Antibody variants against a putative pre-16S rRNA nuclease

Our starting design is an antibody Fv that sits across an exposed loop and neighbouring helices of a putative pre-16S rRNA nuclease from Candidatus Peregrinibacteria. Every complex here is a computed model, and every binding outcome is a prediction drawn from it, with nothing measured.

Target: MRLLSLDVGGKRTGVAYYDDATDIVLPLDTITHPSDEMLIEHVRALCSERNIDRVIVGLPLLPSGKEGAQSRATRAVADRLQATGIDVLLLDERYTTEALDNPDAAAACTLLRTYIERKDRGRS

Starting design: VH: QVQLVQSGAEVKKPGASVKVSCKAFGYALKYLLVHWVRQAPGQGLEWVGWIFFVNGKTRYAQKFQGRVTMTRDTSISTAYMELSRLRSDDTAVYYCARLPFFGEYSDHSWGQGTMVTVSS VL: DIQMTQSPSSVSASVGDRVTIACQASQYIGTVLNWYQQRPGKAPQLLIYKASTLQSGVPSRFSGSGSGTDFTLTINSLQPEDFATYYCQQDDLDSTTFGGGTKLEIK

Folding the sequences together gives this model.
Amino acid sequence: MRLLSLDVGGKRTGVAYYDDATDIVLPLDTITHPSDEMLIEHVRALCSERNIDRVIVGLPLLPSGKEGAQSRATRAVADRLQATGIDVLLLDERYTTEALDNPDAAAACTLLRTYIERKDRGRS
Amino acid sequence: QVQLVQSGAEVKKPGASVKVSCKAFGYALKYLLVHWVRQAPGQGLEWVGWIFFVNGKTRYAQKFQGRVTMTRDTSISTAYMELSRLRSDDTAVYYCARLPFFGEYSDHSWGQGTMVTVSS
Amino acid sequence: DIQMTQSPSSVSASVGDRVTIACQASQYIGTVLNWYQQRPGKAPQLLIYKASTLQSGVPSRFSGSGSGTDFTLTINSLQPEDFATYYCQQDDLDSTTFGGGTKLEIK
């Protein structure tokens, strides 16, 4: 099973990759996108070319658990990705373990590790 | 900006083993994937395998299964490749390298290479 | 493992010529293909990644094209520093393989 994770921003999206056959998490280069459409096309190409089974999208909720502008924008991207036939799962970022690494793709790697740890504990 | 520095040249007899080291300088090593690639004199590049530094997971080319072992020591930021039951056709320059994945990983580099000569 | 077949194995050309090098994968690989240049006595250097994207600092006379199984490296208006050996490489972590190489020699 091959996974991507996305840490969606306004113009830049952090990306990470996981393959359960190797059990490694790798940061990928940041996607720079002037529009959501270009982000979606880039992610579709990655999913097709690397046979990605599921995309994990971090949902940046406010500390209160309510959605702000950023989480609504992120949800819109996830909905559009799902409409193209990609299996998408949103992951609440409030409860992710903070990465000790530098911030570029680190958030996307943390999302994948959080998802994998929850799945291993039987919480999906 | 990862710099890879390899151990020196080695001369071995057939049937022996060789262990080449690759010390990484630069970035935090948590996501370092080290490839090993060899090149016989006058020949092309041949992928041997990779090791993922933080957890020690490996993948070997089918040709080398059973003869190659890749390890690492995280305390000294060093990866190792050991090749056993050496033959004369194992004579090659052995590189450690950080190669692109999806072509998007901007920090790629090659070690200087380690000449391994197998002669009777 | 995925096999990568390069052709030709060598080519003789003059400064100013246009040269095309082909690479064929034994299975569909999309655009996950890189090209390397290796000068004698040196480690290889990345030239093109993702089939068609030039690495930073690579002159625009180099170009890559193709997808699926068939890929091409083109060098327009050869320069003296371009006489080297060129390798294609598919970069899937499950099966990383190089082509046999193409030696570009001065005529």

Numbering is sequential along each chain. The prefixes H: and L: mark the binder's heavy and light chains, and unprefixed residues belong to the target.

CDR-H3 lies at the centre. H:Phe101 and H:Phe102 cover a patch formed by Tyr17, Leu26, Leu28 and Leu46, while the backbone just beyond them hydrogen bonds to Asp29. CDR-H2 follows the target loop from Thr22 to Leu26, H:Tyr31 reaches Pro27 and Arg113, and the light chain meets a helix at Glu49 and Arg50. We compare each trial with the incumbent, the best design so far.

The first trial is L:D91N, and it is predicted to be harmless, with no gain either. In CDR-L3, L:Asp91 makes a salt bridge and a backbone hydrogen bond to Arg50, whereas the neutral asparagine has no lasting partner. Salt bridges to Arg2 also go, but new contacts with Ala21 and Tyr17 may compensate. We keep the starting design.

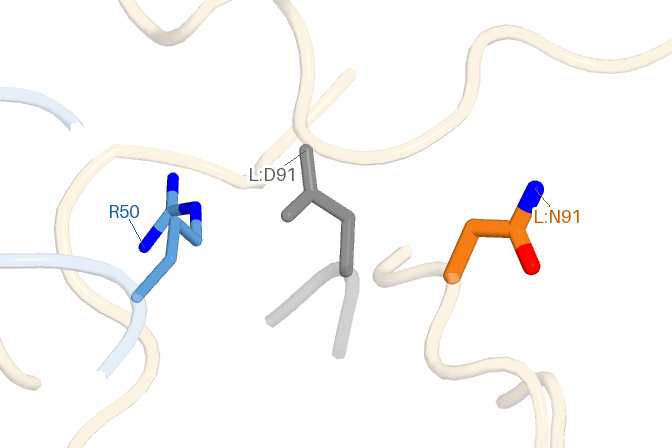
L:D91N beside Arg50, with the old side chain in gray, the new one in orange and target residues in blue. Each close-up shows one of several predicted models, with close polar atoms joined by dashes; the text goes by what most predictions agree on, which may be fewer bonds.

With H:N55H, predicted affinity decreases. The CDR-H2 asparagine hydrogen bonds to the backbone of Asp23. A bulkier ring may fit poorly there, but the variant cannot be placed reliably on the target, so that remains a guess.

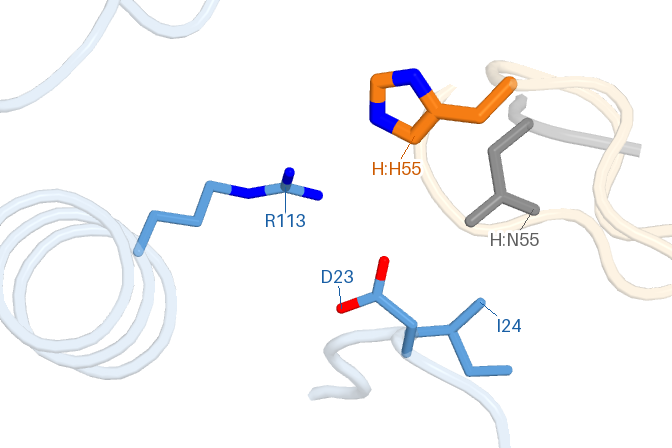
H:N55H with Asp23, Ile24 and Arg113.

Next come H:F52I and H:F102W, which together are expected to hurt. H:Phe52 rests on Ile24 and Leu26, and H:Phe102 sits among Tyr17, Leu28, Leu46 and Arg50. Both hydrophobic side chains change shape at once, and without a trustworthy model of the complex we cannot blame either one.

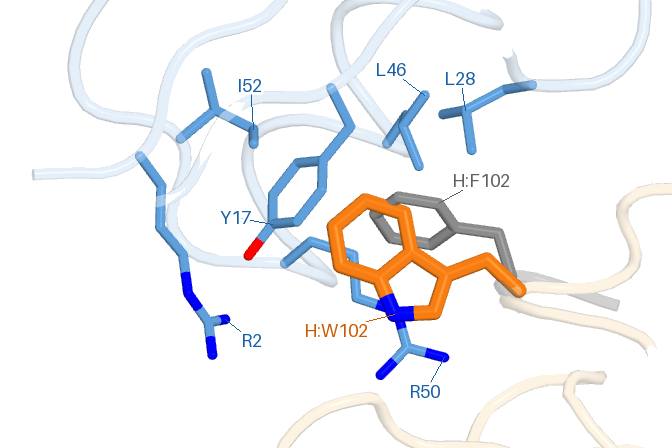
H:F102W among Tyr17, Leu28, Leu46 and Arg50.

The variant carrying H:S106Y and L:G30R is predicted to bind more weakly. H:Ser106 bonds to Asp29 through its backbone, while L:Gly30 has no stable contact. Both substitutions add bulk, but where it goes is uncertain, and their effects cannot be separated.

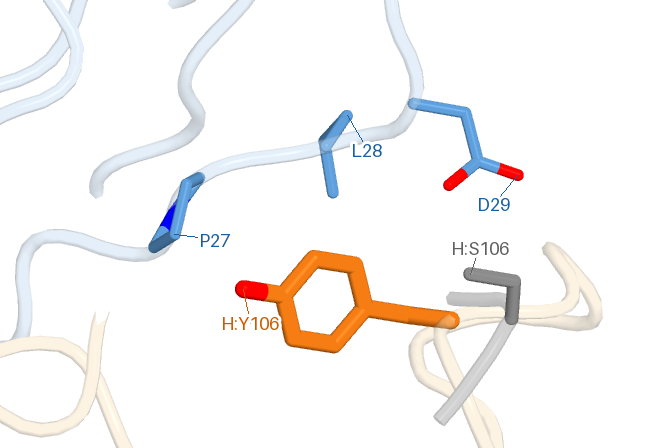
H:S106Y near Pro27, Leu28 and Asp29.

Now take H:E104S, where predicted affinity increases greatly. The CDR-H3 glutamate presses against Asp29, putting two negative charges together. Serine is small and neutral and rests against Leu28, so relief of repulsion is the likely explanation. CDR-H2 adjusts too: H:Lys57 forms a salt bridge with Asp23 and H:Arg59 bonds to the Ala21 backbone, although the H:Asn55 hydrogen bond and the light chain's salt bridges to Arg2 disappear. This becomes the incumbent.

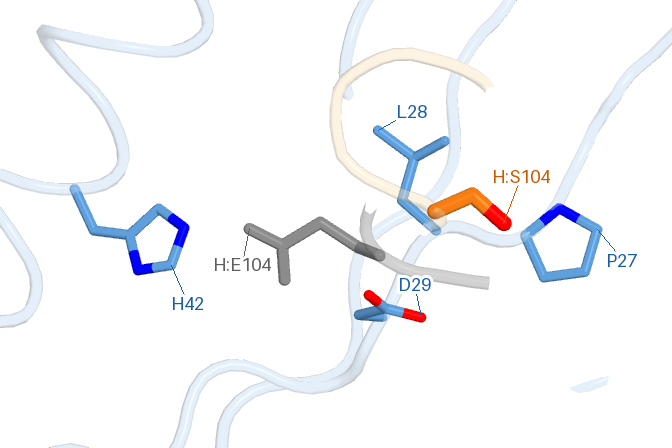
H:E104S beside Pro27, Leu28 and Asp29.

One position along, H:Y105P is predicted to be very harmful. The backbone of H:Tyr105 hydrogen bonds to Asp29, which proline only grazes. Proline has no amide hydrogen and constrains the loop, which may explain why the neighbouring bond from H:Gly103 to Asp29 is lost as well. The H:Lys57 salt bridge also breaks.

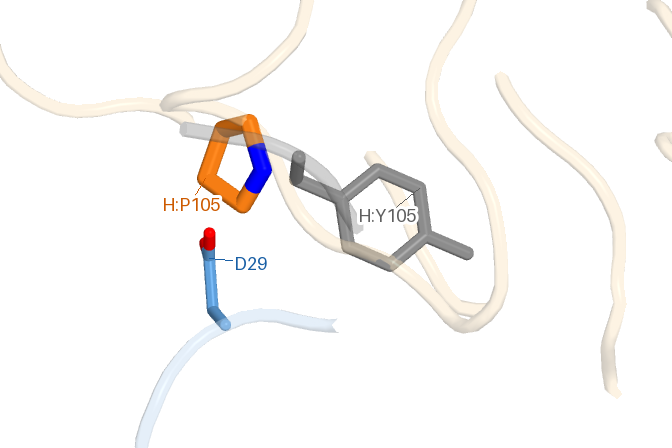
H:Y105P next to Asp29.

Combining H:N55D with H:F102E makes predicted affinity decrease sharply. In the incumbent, H:Asn55 only brushes Asp23 and Ile24, while H:Phe102 lies against Leu46 and Arg50. The variant has no dependable pose. An acid near Asp23 and a charge on a hydrophobic patch are both plausible costs.

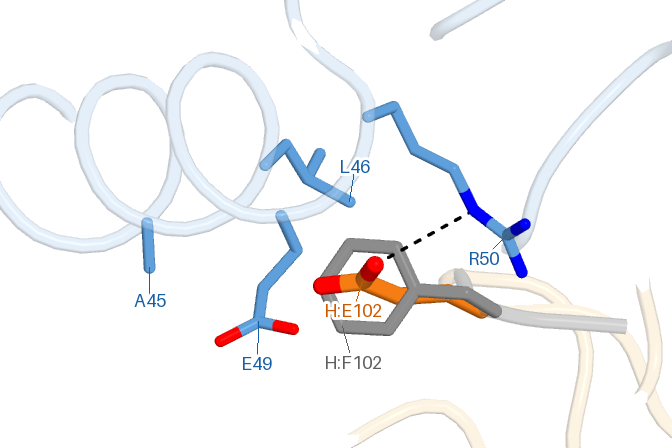
H:F102E with Leu46, Glu49 and Arg50.

The pair H:G103I and H:S104R is expected to hurt. Glycine makes a backbone-to-backbone hydrogen bond with Asp29, whereas isoleucine hardly engages the target. Arginine does lie along Pro27 and Leu28, but H:Phe101 loses its hold on Leu28. This turn may have too little room for one or both larger side chains.

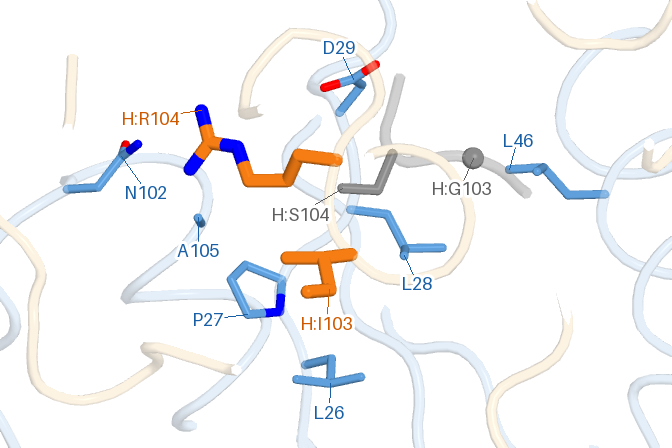
H:G103I and H:S104R near Pro27, Leu28 and Asp29.

With H:F102L alone, the design is predicted to bind more weakly. Leucine keeps Leu46 and Arg50 as partners and adds Glu49, so the contacts do not explain the loss. Perhaps the broad, flat ring fits this surface better than a branched chain.

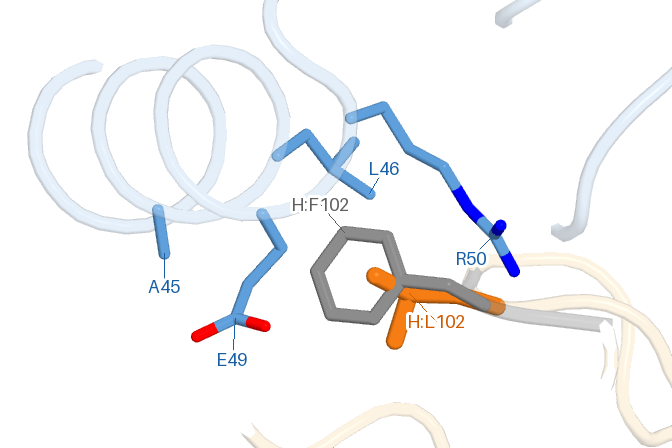
H:F102L against Leu46, Glu49 and Arg50.

Together, H:S104E and L:V32L are expected to hurt badly. L:Leu32 touches Glu49 and Arg50 just as the valine does. The glutamate again sits against Asp29, and the hydrogen bonds from H:Gly103 and H:Ser106 to that residue vanish. Our earlier single substitution at H:104 points to the acid, though the leucine could contribute.

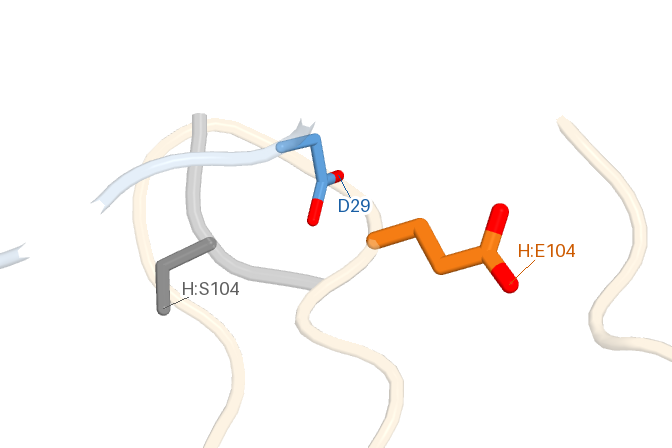
H:S104E beside Asp29, with the old binder laid onto the new pose.

At the same position, H:S104Y is predicted to be harmful. Tyrosine reaches Pro27 as well as Leu28, while L:Thr31 loses a backbone hydrogen bond to Glu49. Being neutral is apparently not enough here, and the variants together suggest that small size matters too.

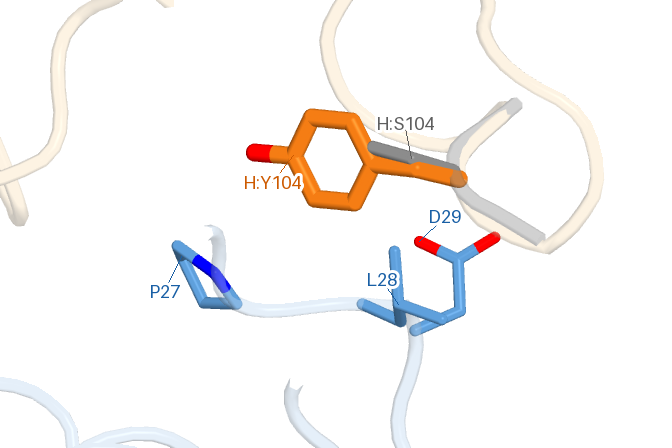
H:S104Y with Pro27, Leu28 and Asp29.

For H:Y105R, predicted affinity decreases steeply. A positive charge near Asp29 may sound attractive, but the tyrosine's bond to it comes from the backbone. The arginine variant cannot be confidently placed, so we can only speculate that the ring helps hold the loop in shape.

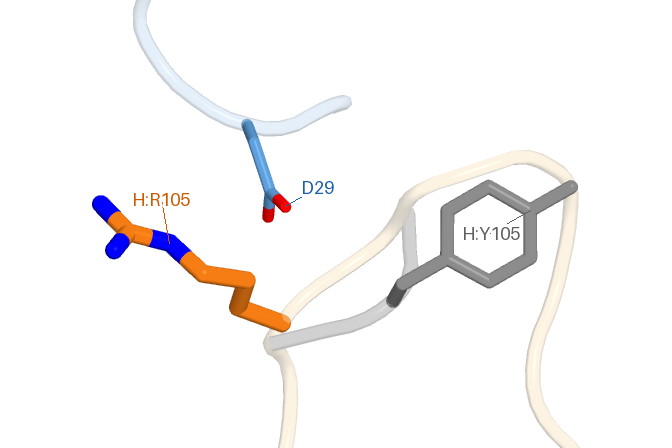
H:Y105R near Asp29.

Back in CDR-H2, the H:W50N variant is predicted to bind far more weakly. Tryptophan covers Thr22 and Ile24. A small polar asparagine probably cannot replace that broad surface, although no reliable pose is available to confirm it.

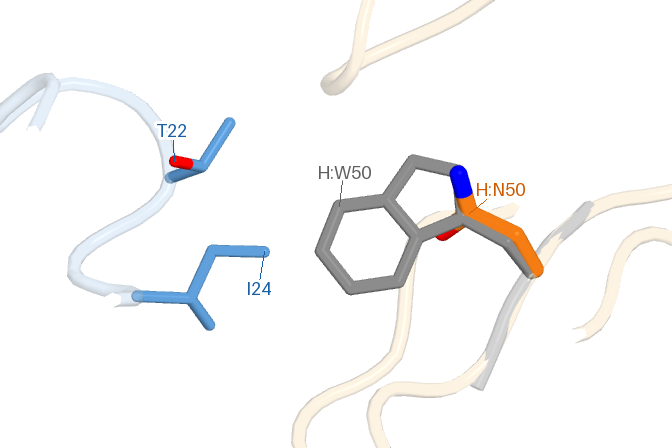
H:W50N by Thr22 and Ile24, with the variant laid onto the earlier design's pose.

Nearby, H:F52Y is expected to help. The ring stays on Ile24 and Leu26, and tyrosine also touches Val25 and hydrogen bonds to its backbone. A loop can leave backbone groups free for a partner, and the added hydroxyl seems to reach one without sacrificing packing. Although the backbone bond from L:Thr31 to Glu49 is lost, this becomes the incumbent.

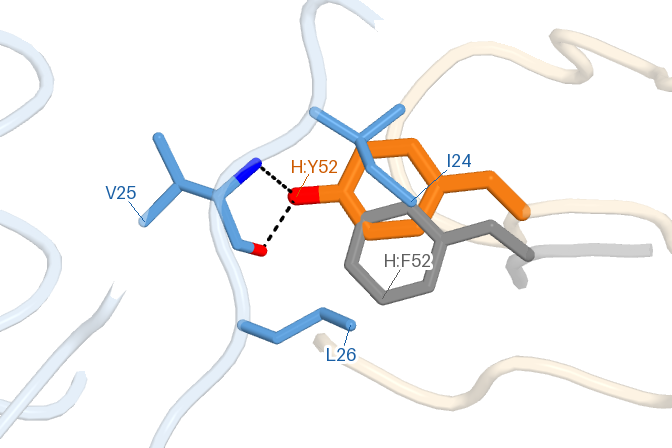
H:F52Y against Ile24, Val25 and Leu26.

When H:D107K and L:G30N are added, predicted affinity increases. Neither residue at H:107 has a lasting target contact. In CDR-L1, where glycine has no steady partner, asparagine bonds to the backbone of Ser48 and leans on Glu49. That is the visible gain, but trading an acid for a base could also suit this acidic stretch of the target from a distance. We cannot divide the credit, and both are kept.

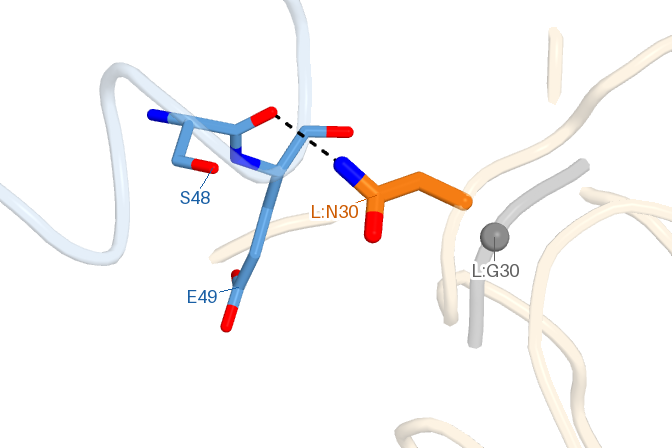
L:G30N beside Ser48 and Glu49.

The best design overall therefore carries H:F52Y, H:E104S, H:D107K and L:G30N. It is predicted to bind far more tightly than the start, and its interface is modelled with confidence.

Final design: VH: QVQLVQSGAEVKKPGASVKVSCKAFGYALKYLLVHWVRQAPGQGLEWVGWIYFVNGKTRYAQKFQGRVTMTRDTSISTAYMELSRLRSDDTAVYYCARLPFFGSYSKHSWGQGTMVTVSS VL: DIQMTQSPSSVSASVGDRVTIACQASQYINTVLNWYQQRPGKAPQLLIYKASTLQSGVPSRFSGSGSGTDFTLTINSLQPEDFATYYCQQDDLDSTTFGGGTKLEIK

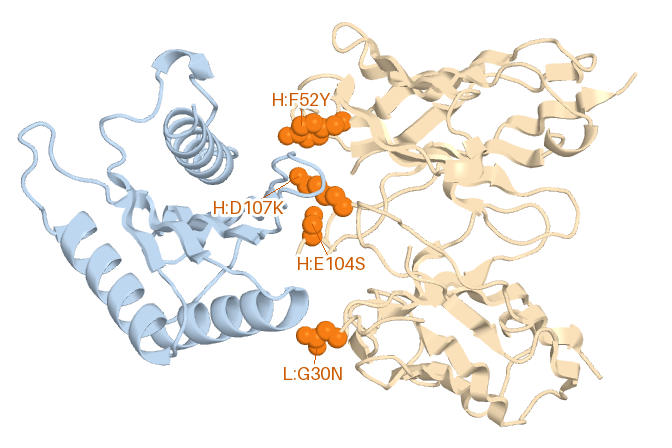
The final complex, with the target in pale blue, the binder in pale orange and side chains that differ from the start as orange spheres.

So what does this target want? The predictions favor aromatic cover for its hydrophobic surface: tryptophan at H:50, tyrosine at H:52 and phenylalanine at H:102. H:Tyr31 and H:Phe101 share that surface in the models, though neither is varied here. Around Asp29, they favor a CDR-H3 that offers its backbone for hydrogen bonds, with glycine at H:103, a small neutral residue at H:104, tyrosine at H:105 and serine at H:106. At the edges, H:Lys57 pairs with Asp23, and L:Asn30 and H:Lys107 are favored as a pair, while the charge on L:Asp91 appears dispensable.

The predictions argue against an acid or a bulky side chain at H:104, proline or arginine at H:105, and giving up the aromatic rings at H:50 and H:102.